A minibinder for a CYTH domain-containing protein

The surface this binder covers is a largely nonpolar spread of strands, bordered by loops and a short helix. It belongs to a CYTH domain-containing protein from Caulobacteraceae, and the binder is a 72-residue chain with three helices.

Target sequence, possibly one domain of the full protein: MAASSHREIERKFLVRHDGWRAQVVGEPVVMRAGYVSRRKEASIRVRFEGEAAILTLKGQAIDPEGRERPEFNIPIPADQGAAILESGMVDGGVIRKTRYRVQVGESLFEVDEFEHPRAGLVLAEIELPSADADFERPDWLGEEVTADGRYSNAMIAGEA

Starting binder: MVDYGSMTKDELVDEAVEKSEALYKYAKKKGAIDVSLEEFKEAIRKIATGLPSEDLIILIIFLADSVEDDDQ

Predicted starting complex, target first:
């Protein structure tokens, strides 16, 4: 079995109501993200998490449910990240959203509230040690959309 | 000055893998990566193979520009 040692295993959900706000821990992070490449097979993204610039390189999903794909998240100099986001290199537009960390028992969700595009969209994500790992399911957690491309950040960036 | 526009897809993939070594060193220093250089380059090759040539050229330019080896 050959596997990338850097793989993202996550599941994504719609949010039914704002009850998650009571379970927020830590400080929210404002994020701006732009894609140099938004392909099904691979993507190149620059994202600011506050003032920190992160280069993300993603490969093709290795499972049919789209839960697991190779991914590198590499901090880069902020001036280089800014130059990319302000250039003509961005495919589509720049996403702006706020990420909240939301603690539900032993489960830590990342809840993203989008400002642009799709103002008002709220998505919950949870990173898991395996694709089928158990996690807490609070009543604000809605339909799973992990495999629904309409809710991928790459497709949402195309709407900007 | 390298004319990436005249390069084949395979040449662009090779170039991206070569230029990624500096990114690996940077990422390793930052504690952002826990794989070997060989594993990293293998993964970059797979990712780069999935990108069209125009996107690869952008990646290569970024990789070349982000490297400050002489200042390290």

Every structure here, and every gain, loss or tie, is a computational estimate rather than a measurement.

At the start, the binder's helix 1 lies along target residues I74 to P77, helix 2 covers target F72 and L57 to G59, and helix 3 reaches target V36, S37, I44, L55 and I84. Each mutant is made from the current lead, initially this design. Changes always refer to binder residues.

1. E39->L replaces a helix 2 glutamate that has no steady contact with the target. The model suggests that this leaves affinity lower than before, so the change is dropped. Leucine finds no partner either. Binder V35 picks up target H6, but binder I47 loses target F72 and binder I58 loses target M89. The cost seems indirect, and the contacts at position 39 do not explain it.

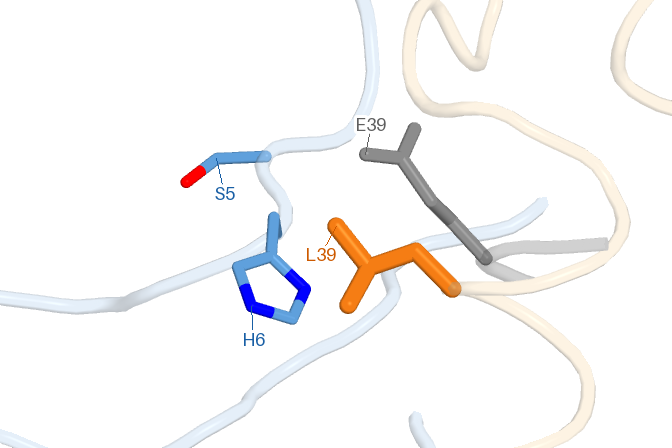
E39->L near target S5 and H6, with the old side chain gray, the new one orange and target residues blue. Each close-up shows one of several predicted models, with close polar atoms joined by dashes; a bond that most other predictions lack is treated as absent in the text.

2. A43->G removes a helix 2 methyl group that rests on target F72. Scoring places the mutant's predicted binding above the current lead's, and it takes over. Glycine only grazes target P70 and F72, but binder I44 now packs on that phenylalanine and binder D69 hydrogen-bonds to target Q80, while Y26, A27 and I58 of the binder each lose some packing. Glycine usually destabilizes a helix, so the likely compensation is room for helix 2 to settle around the target's ring.

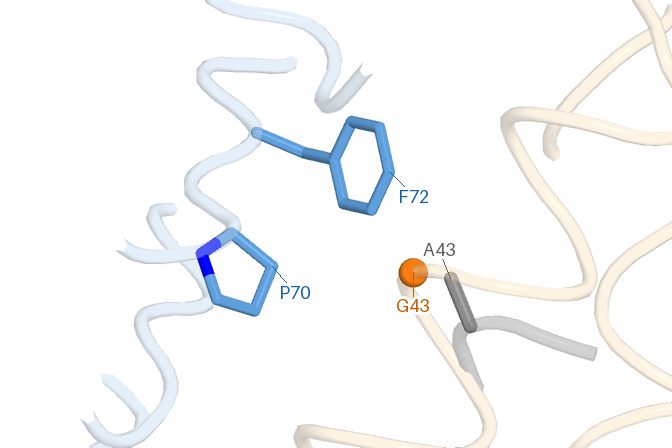
A43->G beside target P70 and F72.

3. The K19->N mutant alters a helix 1 lysine with no lasting target contact. It is predicted to bind neither more nor less strongly, and the lead stands. Asparagine is just as uninvolved, which probably explains the tie. Binder Y26 and A27 gain contacts around target I74 and P75, and binder D69 loses its bond to target Q80.

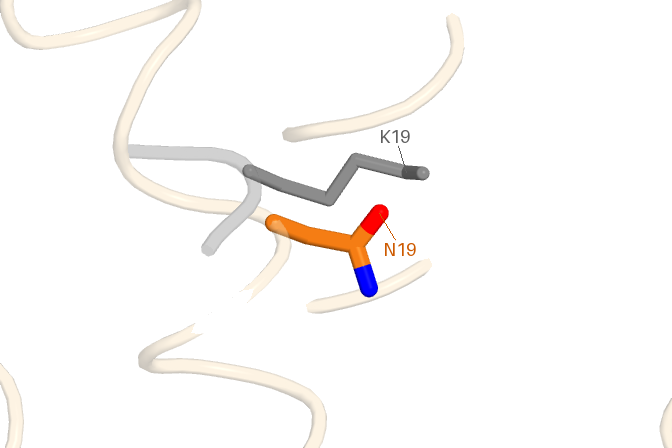
K19->N, with no target residue close enough to draw.

4. V35->S, K46->F and G50->L come together. The old residues only brush the target: V35 at F72, K46 at I62 and P70, and G50 at R39, E41 and A42. Modelled affinity falls, and the mutant is set aside. F46 packs on target P70 and L50 on target E41 and A42, while S35 has no steady partner and binder I44 leaves target F72. The added bulk may prop helix 2 away from that ring, though no single change can be blamed.

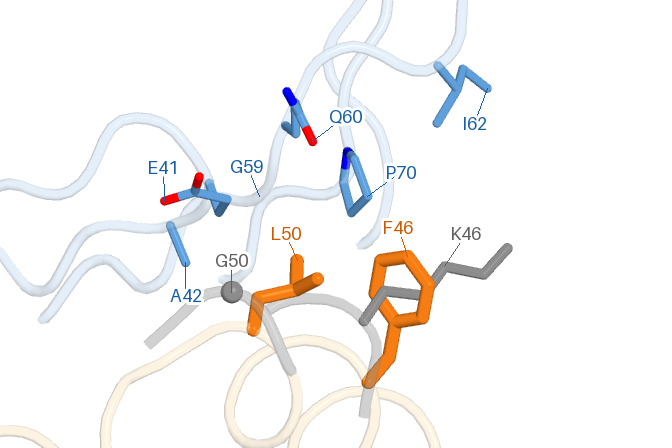
G50->L and K46->F near target E41, A42, Q60, I62 and P70.

5. K46->F and G50->L return with G43->A and I58->F. Positions 43, 46 and 50 touch the target only lightly in the lead, while I58 packs on target V36. Scoring puts predicted binding below that of the current lead, which stays. A43 meets target F72, F46 meets target Q60, and L50 again meets target E41 and A42, but F58 has no steady contact. Binder I44 and I47 both lose target F72, and binder E54 loses a salt bridge to target R39. Again, new contacts seem to displace more useful ones.

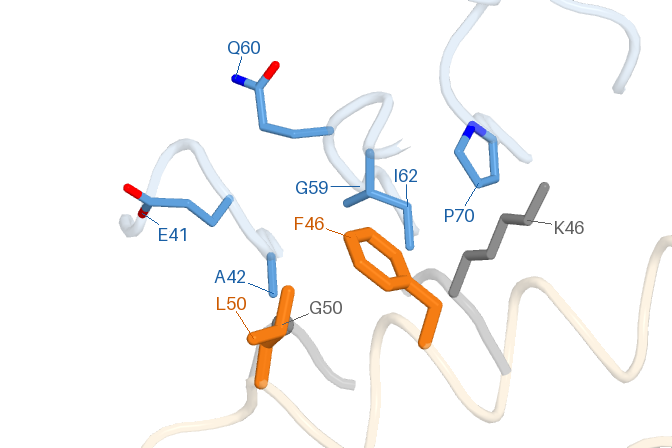
G50->L and K46->F near target E41, A42, G59, Q60 and P70.

6. This mutant combines V35->A, G43->M, I58->F and L59->S. V35 and G43 skim target F72, while I58 and L59 pack on target V36 and I44 respectively. It is predicted to be a far weaker binder and is discarded. No reliable bound arrangement emerges, so there are no contacts to read. Methionine may crowd the space at 43, and serine gives up a nonpolar contact, but these are inferences.

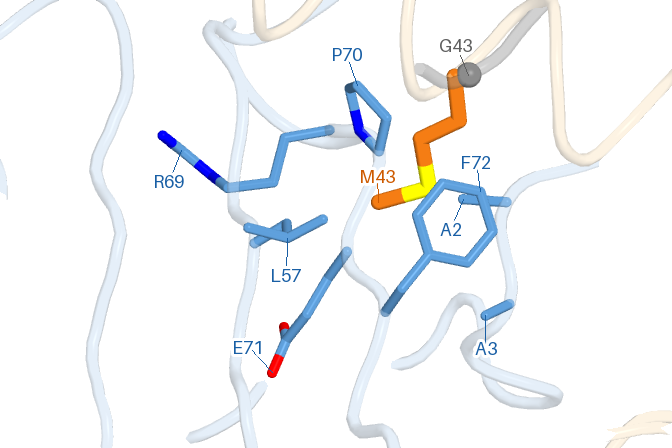
G43->M, laid onto the earlier design's pose, among target residues including L57, P70 and F72.

7. D65->M replaces a helix 3 aspartate that just reaches target Q80. The model leaves affinity about where it was, and the change is not kept. M65 hydrogen-bonds to target Q80 through its backbone, and binder Y26 regains target I76. A backbone bond needs no particular side chain, so methionine itself probably adds little.

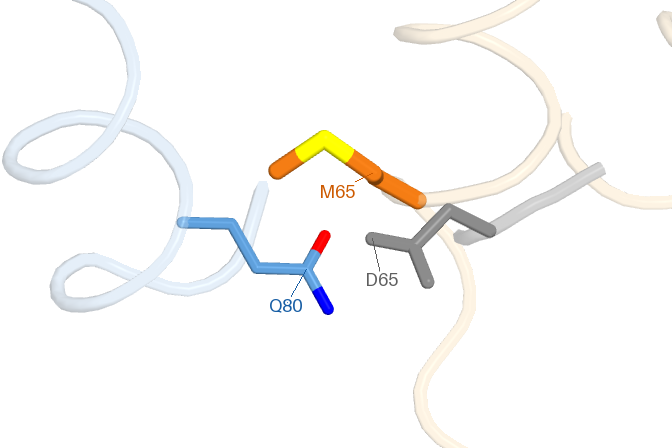
D65->M beside target Q80.

8. D34->S, K46->I and D69->A remove three charges. D34 grazes target A3 and S5, and K46 grazes target I62 and P70. D69 packs against and hydrogen-bonds to target Q80, but also sits near the negative target D79. Scoring places this mutant above the current lead in predicted binding, and all three changes carry forward. I46 packs on target I62 and P70, S34 has no steady contact, and A69 only brushes target Q80. Binder Y26 and A27 gain target I74, while the salt bridge from binder E54 goes. Better nonpolar packing and relief of charge repulsion are both plausible, and this mutant cannot separate them.

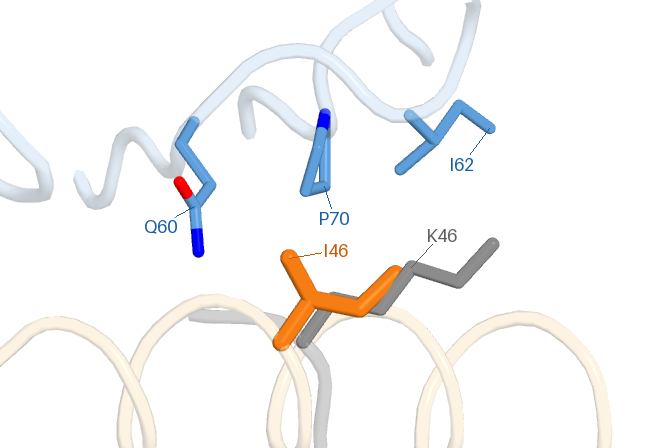
K46->I beside target Q60, I62 and P70.

9. The next mutant carries V35->E, D55->L, F62->I and S66->I. V35 skims target F72, and S66 skims target Q80. D55 packs on and hydrogen-bonds to target S37 and forms a salt bridge with target R39, while F62 packs on target L55 and I84. The mutant is predicted to be the stronger binder and becomes the lead. E35 hydrogen-bonds to the backbone of target S4, L55 packs on target S37, I62 on target I84 and M89, and I66 on target I76. Binder I58 also regains target M89, and the backbone of binder G50 bonds to target R39, although binder Y26 loses contacts. Wider nonpolar coverage may outweigh the lost salt bridge, but the credit belongs to the group.

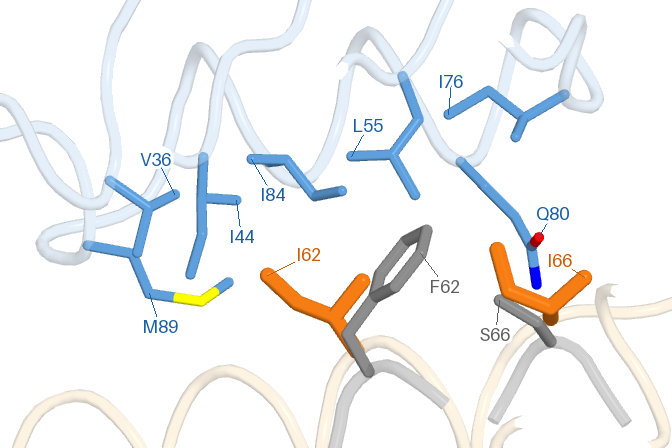
F62->I and S66->I among target residues including L55, I76, I84 and M89.

10. E39->V, G43->V and L59->M are tested together. E39 now rests on target M1, G43 lies lightly against target P70 and F72, and L59 packs on target I44. The model suggests lower affinity than before, so none is retained. V39 loses its partner, and M59 keeps the leucine's. V43 packs on target P70 and F72, but binder I44 loses F72, and binder I46 and I47 lose P70. As with alanine, a side chain at 43 appears to take contact away from its neighbors.

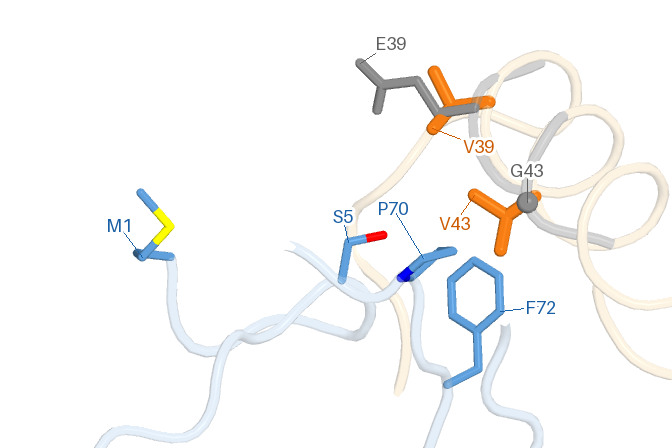
G43->V and E39->V with target M1, S5, P70 and F72.

11. Y4->F and E15->Y alter residues with no steady target contact, A27->S one that packs on target I74, and I58->E one that packs on target V36 and M89. Predicted binding scores about level with the current lead, which is kept. F4 and Y15 remain uninvolved, S27 only grazes target I74, and E58 holds target M89 alone. Binder F40 loses target I74, but binder Y26 gains it and a hydrogen bond to the backbone of target P75, perhaps offsetting the losses.

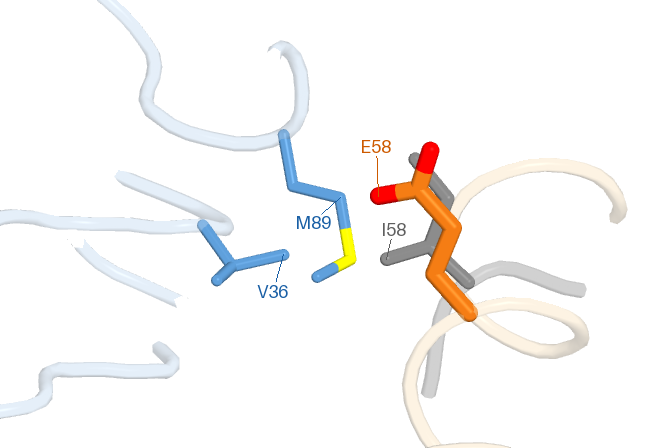
I58->E beside target V36 and M89.

12. This mutant has E35->Y, F40->L, P52->E and I66->L. In the lead, E35 bonds to the backbone of target S4, F40 packs on target F72 and I74, P52 on target R39, and I66 on target I76. It is expected to bind about equally well and is not adopted. Y35 and L40 pack on target F72, E52 forms a salt bridge with target R39, and L66 keeps target I76. Binder I33 and I44 lose target F72, so coverage of the ring seems redistributed rather than improved.

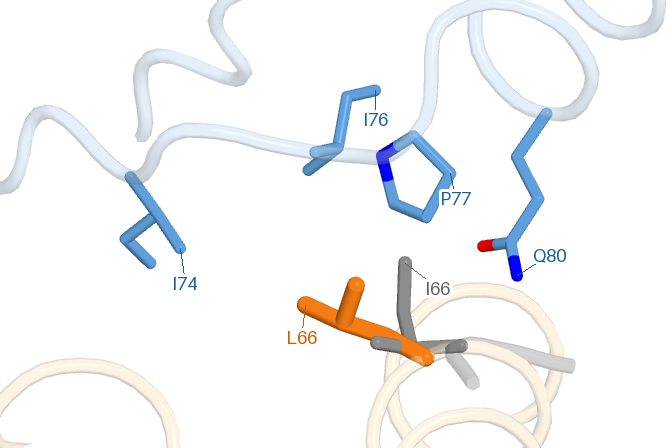
I66->L near target I74, I76, P77 and Q80.

13. E35->R, E39->S, F40->Y and L51->N replace residues that respectively touch the target at S4, at M1, at F72 and I74, and at A42 and I44. Modelled affinity drops sharply, and the lead stays. The binder has no dependable placement on the target. Polar groups at the nonpolar contacts of 40 and 51 are plausible causes, as is the charge reversal at 35, but none is isolated.

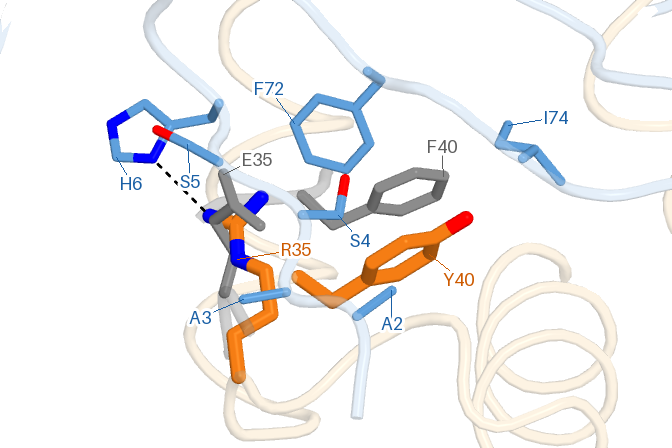
E35->R and F40->Y near target residues including S4, H6, F72 and I74.

14. I46->N replaces a residue packed on target P70, while D65->N and A69->M replace ones that brush target Q80 and P77 respectively. Scoring predicts binding on a par with the current lead, and the changes are left behind. N46 keeps target P70, packs on target Q60 and hydrogen-bonds to its backbone. N65 still grazes target Q80, M69 packs on target P77, and binder I47 loses target P70. Position 46 apparently accepts a compact polar side chain too.

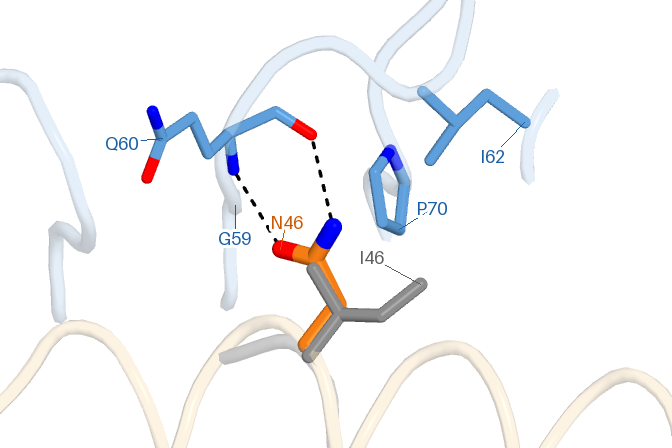
I46->N beside target G59, Q60, I62 and P70.

15. The mutant with A32->I, E39->N and G50->R alters an alanine packed on target P75, the glutamate on target M1, and the glycine whose backbone bonds to target R39. It is predicted to be the weaker binder and is passed over. I32 keeps target P75, N39 has no steady contact, and R50 packs on target E41 and Q60, hydrogen-bonding to the latter. Binder I47 gains target A42 and G59, but the backbone bond at 50 goes, as do binder A27's contact with target I74 and binder I33's with target F72. Bulk at 50 may shift the binder, though losing E39 could also account for the result.

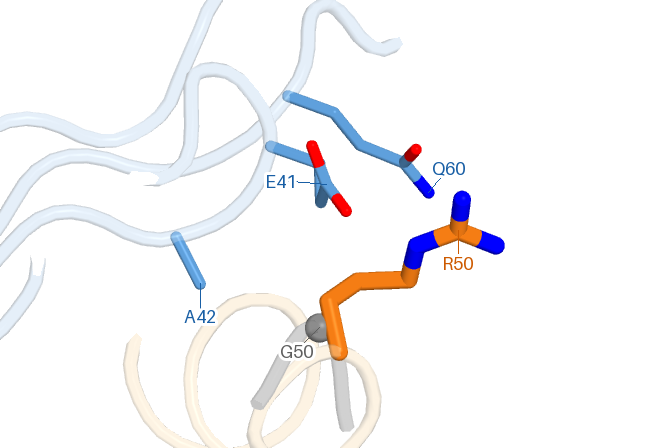
G50->R beside target E41, A42 and Q60.

16. I66->F enlarges a loop residue that packs on target I76. The model suggests that affinity stays about the same, so isoleucine remains. F66 keeps target I76 and adds target Q80. Covering the nonpolar I76 is probably what this position offers, and isoleucine, leucine and phenylalanine all do that.

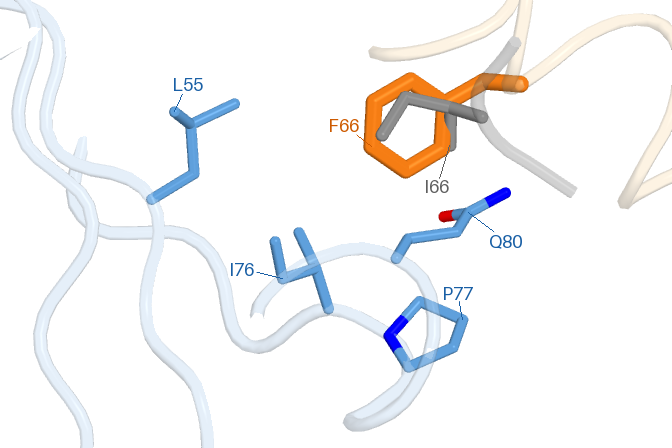
I66->F near target L55, I76, P77 and Q80.

The best design overall is mutant 9, which carries D34->S, V35->E, A43->G, K46->I, D55->L, F62->I, S66->I and D69->A. It is predicted to bind far better than the start, with a confidently modelled interface.

Final binder: MVDYGSMTKDELVDEAVEKSEALYKYAKKKGAISESLEEFKEGIRIIATGLPSELLIILIIILADIVEADDQ

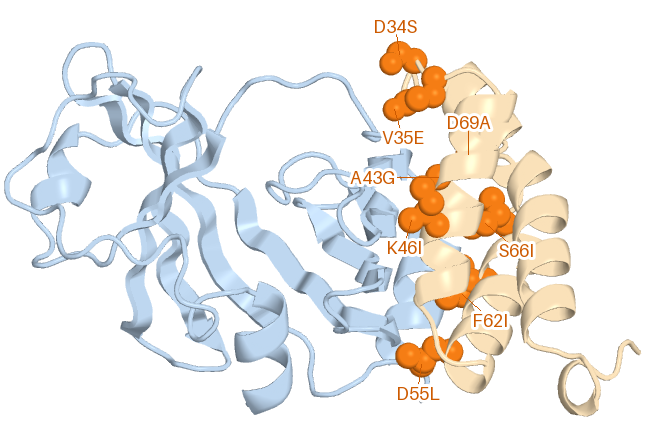
The final complex, with the target pale blue, the binder pale orange and side chains that differ from the start as orange spheres.

The predictions favor a mostly nonpolar binder fitted closely around target F72. Binder I33, F40, I44 and I47 surround that ring, and glycine at 43 seems to make room for them; it is the only gain traced to a single change. Binder L23, Y26, A27, K30 and A32 cover target I74 to P77, while binder L51 and L59 cover target I44. Aliphatic side chains at binder 55, 58 and 62 suit the patch of target S37, V36, I84 and M89, although glutamate at 58 is tolerated in one combination. Position 66 suits a sizeable hydrophobic residue against target I76, and position 46 a compact one, isoleucine or asparagine, against target P70.

The predictions also favor keeping binder E39, for reasons the contacts leave unclear, and an uncharged residue at 69 near target D79. They argue against any side chain at 43, bulk at 50, phenylalanine at 58 and polar replacements at 40, 51 and 59, though most of that evidence comes from combined changes. Above all, they disfavor adding a contact at the expense of the packing around target F72.